# Mutating a minibinder against Tail protein

The target was Tail protein: MSLDDTAKEANIRDSLKKYMVDSIYTTEGIQLTFDKYLSTPSIQGHEVDKWVSINFGDMGLSELSIHDLTVICCTRKDGEGFKLAQLRDKVYKYLVDNTQTDGMARFPLYRSRATGTWTQLDGGFIVQEVMESRQFEADDGTKYKVLTVRLRFSSKV

The starting minibinder was: GRSVEELAEIAKEEFKGLDVDDEDFPFNLQKRLFEFVNEYFLGKGYSDDDVQEFLDLMQEVYPEIEMDFYYDDGYYFFYVQKKQ

Backbone model:
Amino acid sequence: MSLDDTAKEANIRDSLKKYMVDSIYTTEGIQLTFDKYLSTPSIQGHEVDKWVSINFGDMGLSELSIHDLTVICCTRKDGEGFKLAQLRDKVYKYLVDNTQTDGMARFPLYRSRATGTWTQLDGGFIVQEVMESRQFEADDGTKYKVLTVRLRFSSKV
Amino acid sequence: GRSVEELAEIAKEEFKGLDVDDEDFPFNLQKRLFEFVNEYFLGKGYSDDDVQEFLDLMQEVYPEIEMDFYYDDGYYFFYVQKKQ
């Protein structure tokens, strides 16, 4: 099965979302937002003190060559930033893979979800680089750390 | 399609293997709610009000648990915790 040329970016975006949902939300139980920067998940009547914001960045010079994903680890009520460090560690483990020669994770490629059915396609993405920021604190007291994840397409993952 | 009440009955049967006394029960329930709602509601003609009605029914099944949801970028997410 080959990619539909008109759906390439949708497949990429949905595949990256699926990886983050399966790992951070489903496996770790950590709340997620998409393209919301530092905004907390909108949960009625509840304060969320730990979450991860997934932000889609530039696609590089080619849609399928290099893609940037900005992963922002966010904590509140974290006076020393210890919870942020723990959250960063939980996120980081899904970006690396010590069974691989380069030590970096691979993200499977799927056909874009339209009805909730996932069909894995040939190829995927390899984490090429993770650039980690220092700890920051926003005006509302949110502590955060930015992981800029550079991904490249590979026909063999 | 199925009514929200029918879907709640299906969910109760599918979730009956969850151990409510497990320390991790809120996390396990959160995962099952995520899987169920995104499988049975998303893209099937149900509104956010229908999801809220479903959650209200599930709240009656698990009276010691507080449940809420939000929609973001093609998914319903759930926040499940023990009541204070």
């Amino acid at each position: 099965m080959s990619l539909d040329d008109t759906a390439k970016e949708a497949n990429i975006r949905d595949s990256l979302k699926k990886y983050m949902v399966d790992s951070i939300y489903t496996t770790e139980g950590i709340q997620l937002t998409f393209d919301k920067y530092l905004s907390t998940p909108s949960i009625q009547g509840h304060e969320v003190d730990k979450w991860v914001s997934i932000n889609f960045g530039d696609m590089g010079l080619s849609e399928l060559s290099i893609h940037d994903l900005t992963v922002i680890c966010c904590t509140r009520k974290d006076g020393e930033g210890f919870k942020l460090a723990q959250l960063r560690d939980k996120v980081y483990k899904y970006l690396v893979d010590n069974t691989q020669t380069d030590g970096m994770a691979r993200f499977p490629l799927y056909r874009s979800r339209a009805t909730g059915t996932w069909t894995q396609l040939d190829g995927g993405f390899i984490v090429q680089e993770v650039m980690e920021s220092r700890q920051f604190e926003a005006d509302d007291g949110t502590k955060y750390k930015v992981l800029t994840v550079r991904l490249r397409f590979s026909s063999k993952v | 399609g199925r009514s929200v009440e029918e879907l709640a009955e299906i969910a109760k049967e599918e979730f009956k293997g969850l151990d409510v006394d497990d320390e991790d029960f809120p996390f396990n329930l959160q995962k099952r709610l995520f899987e169920f709602v995104n499988e049975y509601f998303l893209g099937k003609g149900y509104s956010d009000d229908d999801v809220q009605e479903f959650l209200d029914l599930m709240q009656e099944v698990y009276p010691e648990i507080e449940m809420d949801f939000y929609y973001d970028d093609g998914y319903y997410f759930f926040y499940v915790q023990k009541k204070q």

All structures and outcomes here were predicted rather than measured, and real binding may differ.

## Step 1: D72→H and Q81→L

Binder D72 touched target T33, hydrogen-bonded to the target's F34 backbone and salt-bridged its K36; Q81 grazed target H46. Introducing D72→H and Q81→L loosened predicted binding relative to the starting design.

Leucine contacted H46, and histidine kept the backbone bond but lost the salt bridge, a plausible cost.

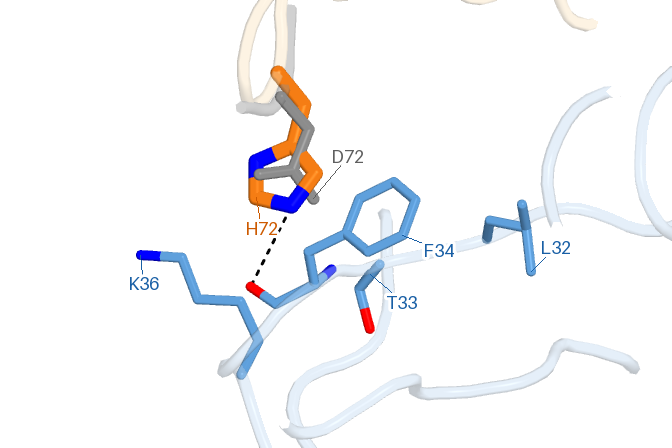
D72→H beside target T33, F34 and K36, with the old side chain gray, the new orange and target residues blue. Dashes in these pictures mark polar contacts in a single prediction; the discussion ignores those that don't recur across predictions.

## Step 2: F27→N and Q81→L

On the binder's second helix, F27 rested against target T27 and G29, while Q81, on its second strand, skimmed target H46. The predicted effect of F27→N with Q81→L was reduced binding.

Asparagine only brushed target E28 and G29, and leucine found no lasting partner. Lost ring packing may have mattered, though Q81→L was never tested alone.

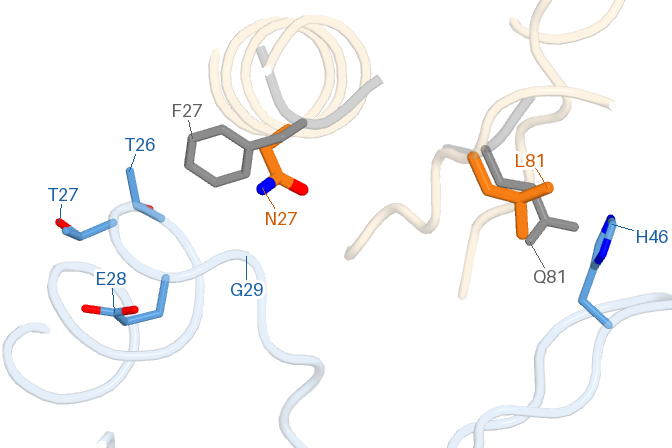
F27→N and Q81→L with target T27, E28, G29 and H46.

## Step 3: F34→L and D72→E

Binder F34 lay against target V21 and Y25, and D72 paired with target K36. The F34→L, D72→E variant was predicted to perform worse than the current lead, still the starting design.

Glutamate preserved the salt bridge, whereas leucine lost V21, suggesting that the smaller side chain covered this hydrophobic patch poorly.

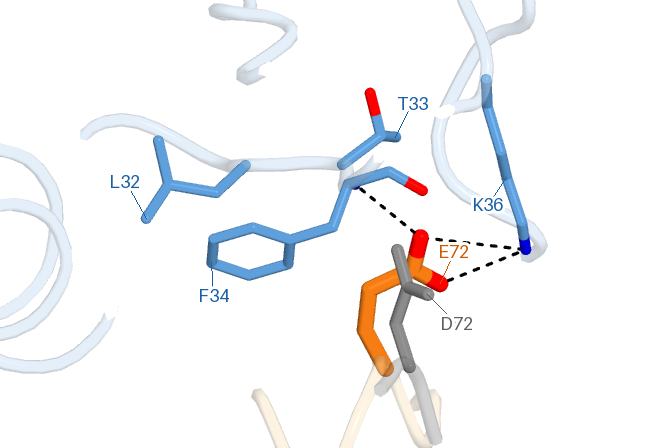
D72→E with target T33, F34 and K36.

## Step 4: D68→G and F78→I

Binder D68 touched target I43 and hydrogen-bonded to target H46; F78's backbone bonded to target Y25 and Q31. After D68→G and F78→I, modelled binding remained comparable, and neither was kept.

Glycine made little contact, while isoleucine retained both backbone bonds. Neither original side chain appeared essential.

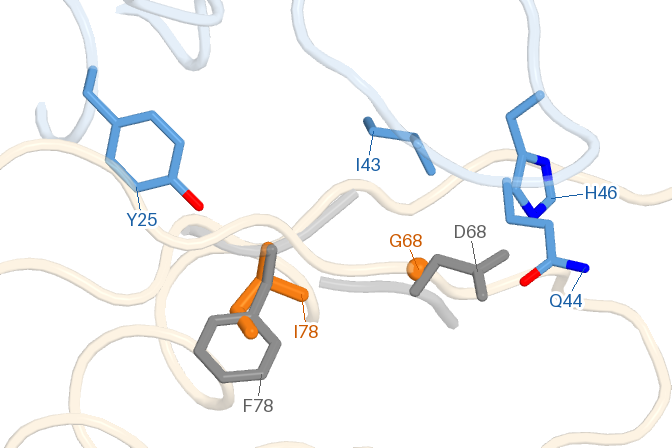
D68→G and F78→I with target Y25, I43 and H46.

## Step 5: E66→Q and D73→E

Binder E66 grazed target H46, while loop residue D73 salt-bridged target R13 and K17. Against the current lead, E66→Q with D73→E gave stronger predicted binding, and both were carried forward.

Glutamine hydrogen-bonded to H46, and glutamate kept both bridges despite approaching the target's acidic D35. The new bond may have helped, but neither mutation was isolated.

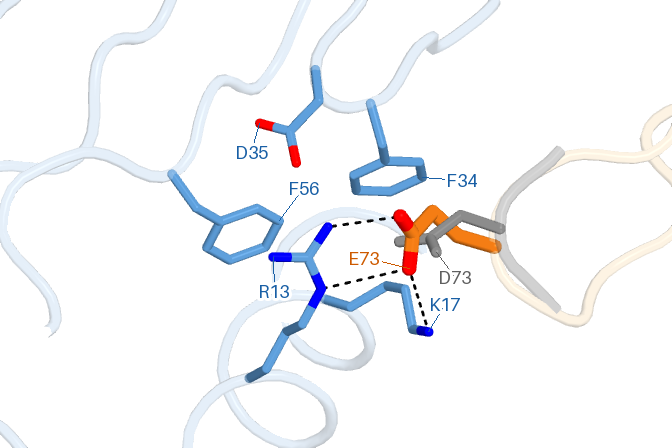
D73→E with target R13, K17 and D35.

## Step 6: D68→T and Y70→M

On the binder's first strand, D68 touched target I43, and Y70 hydrogen-bonded to target Q31 and the L32 backbone. Introducing D68→T and Y70→M made predicted binding far looser.

Threonine added target H46, and methionine lay against target P41 and S42. Both of tyrosine's hydrogen bonds were gone, probably a substantial loss.

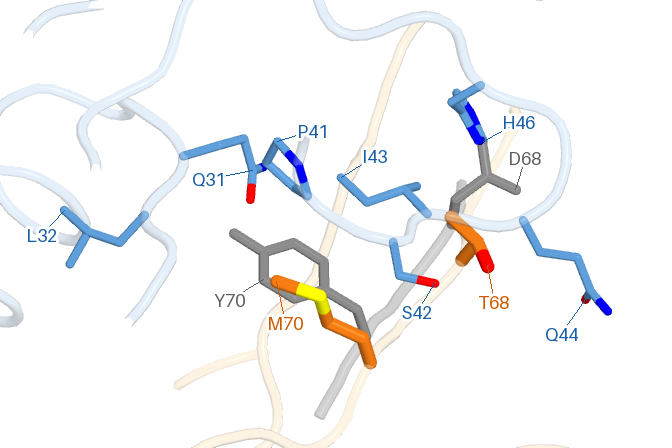
D68→T and Y70→M with target Q31, L32, P41, I43 and H46.

## Step 7: F77→M and F78→M

Binder F77 nestled among target V21, Y25 and F34, while F78's backbone bonded to target Y25 and Q31. The computed effect of F77→M with F78→M was a large reduction in binding.

Each methionine retained only Y25. A flexible chain likely filled the hydrophobic patch less well than F77's broad ring.

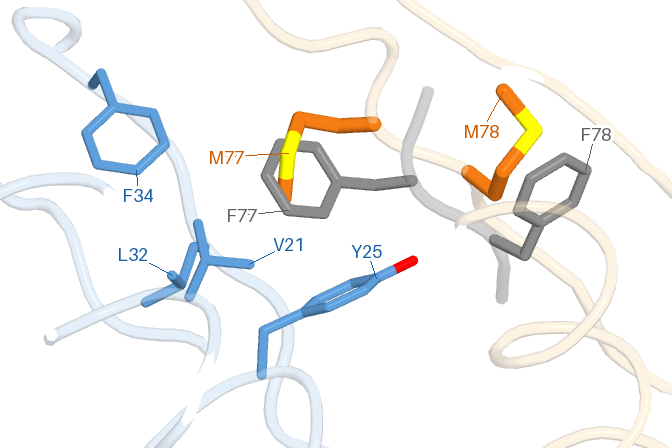
F77→M and F78→M with target V21, Y25 and F34.

## Step 8: E73→R and Y75→L

Binder E73 paired with target R13 and K17, and Y75 leaned on target V21. The E73→R, Y75→L variant was predicted to perform far worse than the current lead.

The binder could not be placed reliably, leaving no contacts to interpret. Repulsion between arginine and the target's basic pair was one possible cause.

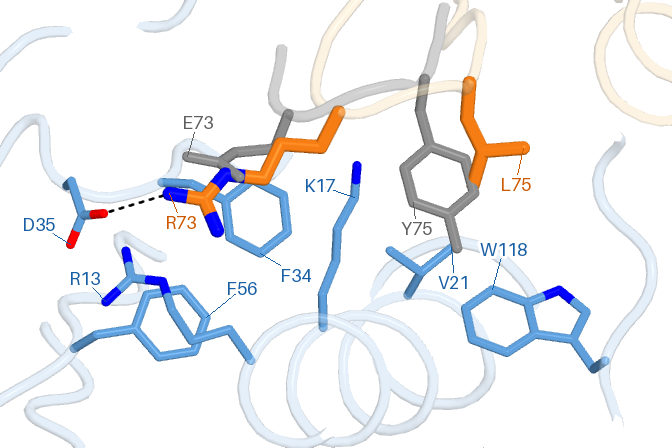
E73→R and Y75→L with target R13, K17 and V21.

## Step 9: D68→I and F78→L

Binder D68 contacted target I43, and F78's backbone engaged target Y25 and Q31. After D68→I and F78→L, predicted binding deteriorated sharply.

Isoleucine added target H46, but leucine lost the Q31 bond, and binder D72 let go of target F34. The strands may have shifted, weakening their backbone hydrogen bonding with the target.

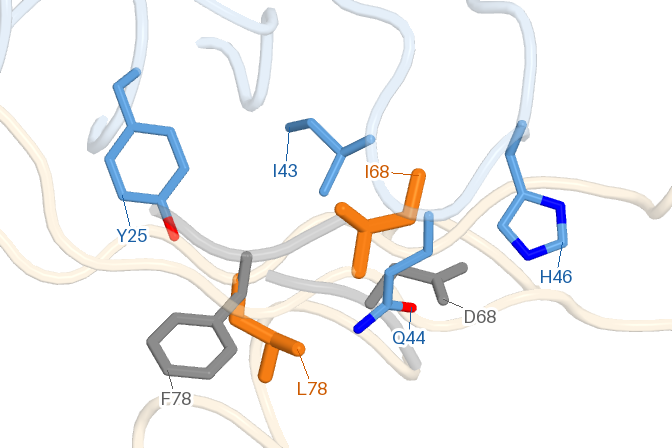
D68→I and F78→L with target Y25, I43 and H46.

## Step 10: Q30→M and Y75→Q

Binder Q30 touched target Y25, and Y75 covered target V21. Compared with the current lead, Q30→M with Y75→Q gave far weaker predicted binding.

Methionine kept Y25, but glutamine scarcely reached V21, and binder E73 lost its bridge to target K17. The tyrosine ring may have both shielded V21 and steadied the neighbouring loop.

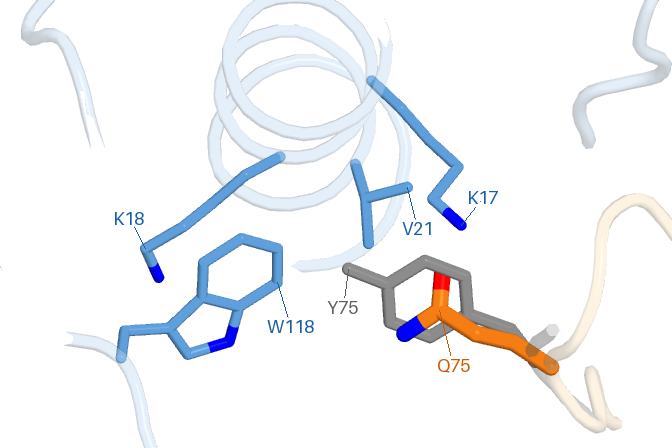
Y75→Q with target K17, K18, V21 and W118.

## Step 11: F27→H and D72→E

In the current lead, F27 touched target G29, while D72 engaged target F34 and K36. The predicted outcome of F27→H with D72→E was a gain in binding, and both were kept.

Histidine hydrogen-bonded to the backbone of target T26 and T27, which phenylalanine's ring cannot do. Glutamate kept the salt bridge and added packing against target T33 and K36. Either could have helped, so step 3's loss more likely reflected F34→L.

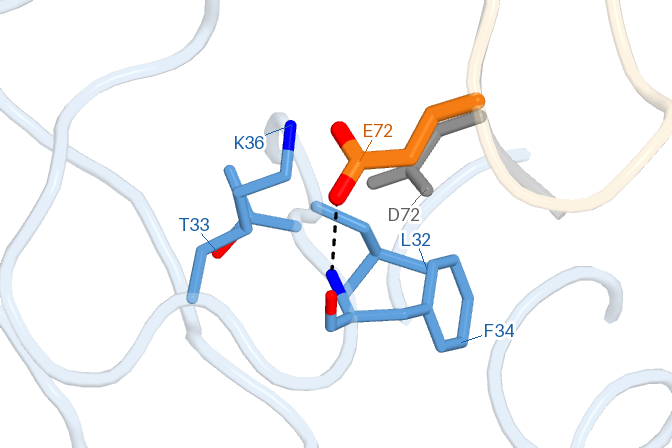
D72→E with target L32, T33, F34 and K36.

## Step 12: E73→Y and Y75→Q

Binder E73 bridged target R13 and K17, while Y75 now touched target K17, V21 and R113. Introducing E73→Y and Y75→Q loosened predicted binding.

The new tyrosine hydrogen-bonded to R13 and glutamine to K17, but these neutral partners apparently could not replace the salt bridges and V21 contact.

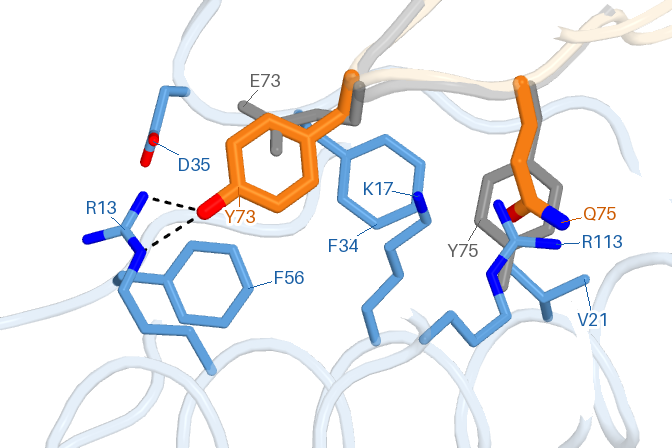
E73→Y and Y75→Q with target R13, K17, V21 and R113.

## Step 13: F34→V and Y75→Q

Binder F34 and Y75 both contacted target V21, with F34 also meeting target Y25. The expected effect of F34→V with Y75→Q was a steep reduction in binding.

No trustworthy arrangement of the complex emerged, so blaming the loss of both rings around V21 remained conjecture.

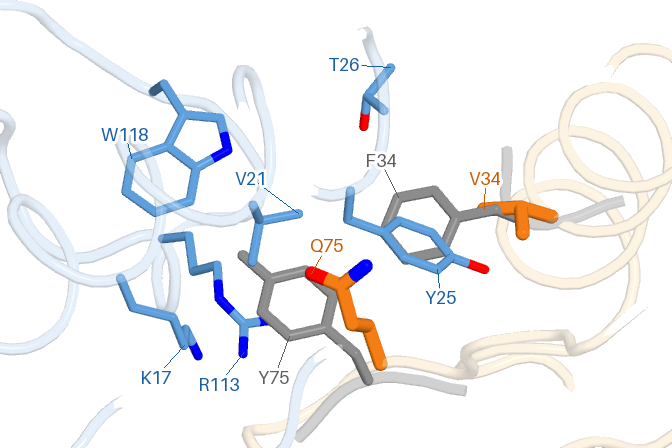
F34→V and Y75→Q with target K17, V21 and Y25.

## Step 14: F34→N and D68→M

Binder F34 spanned target V21 and Y25, and D68 met target I43. The F34→N, D68→M variant was predicted to fare far worse than the current lead.

Methionine added target H46, but asparagine lost V21, as leucine had. Again, a smaller side chain seemed ill suited to that patch.

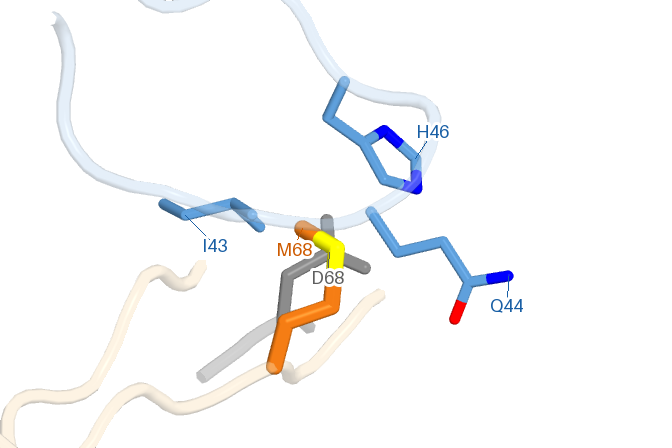
D68→M with target I43, Q44 and H46.

## Step 15: Q66→D and D68→A

By now binder Q66 had no persistent target contact, while D68 still touched target I43. After Q66→D and D68→A, modelled binding improved, and both joined the current lead.

Aspartate hydrogen-bonded to target H46, and alanine settled against the same histidine. A small neighbour may have given the new aspartate better access.

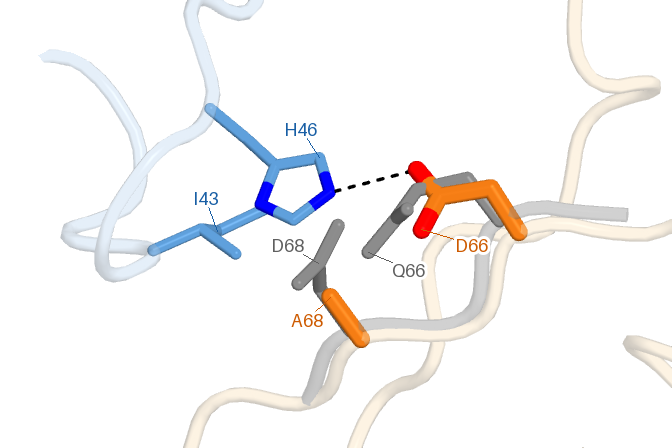
Q66→D and D68→A with target I43 and H46.

## Step 16: E72→W and E73→D

Binder E72 bonded to the target's F34 backbone and K36, while E73 engaged target R13, K17 and F34. Against the current lead, E72→W with E73→D gave far weaker predicted binding.

Tryptophan stayed in contact but lost the hydrogen bond and salt bridge; aspartate kept its bridges but lost packing. As in step 1, leaving K36 unpaired probably hurt.

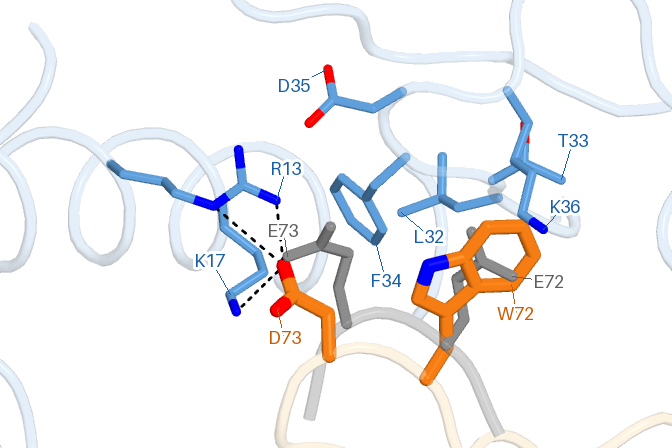
E72→W and E73→D with target R13, K17, F34 and K36.

## The design with F27→H, E66→D, D68→A, D72→E and D73→E

The best design came from step 15 and was predicted to bind far better than the start, with a confidently modelled interface.

Its sequence was: GRSVEELAEIAKEEFKGLDVDDEDFPHNLQKRLFEFVNEYFLGKGYSDDDVQEFLDLMQEVYPEIDMAFYYEEGYYFFYVQKKQ

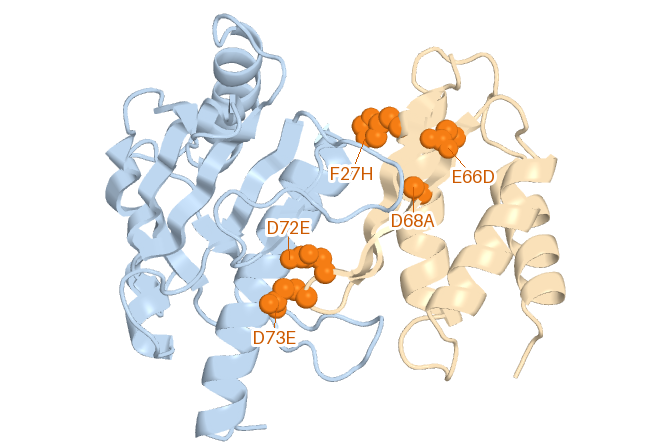
The final complex, with the target pale blue, the binder pale orange and side chains differing from the start as orange spheres.

Because mutations came in pairs, individual preferences remained inferences. The predictions favored aromatic rings at binder positions 34, 75 and 77, around target V21 and Y25, and acids, preferably glutamates, at 72 and 73, facing target K36, R13 and K17. They also favored hydrogen-bonding side chains: tyrosine at 70 for target Q31 and L32, histidine at 27 for the target's T26 and T27 backbone, and aspartate at 66 for target H46, with a small residue at 68. Binder position 78 contributed through its backbone and tolerated isoleucine.

The predictions disfavored replacing the rings around target V21, removing either negative charge at binder positions 72 and 73, or giving up the hydrogen bonds at 70 and 78. Threonine, isoleucine and methionine at 68 appeared only in variants with large predicted losses.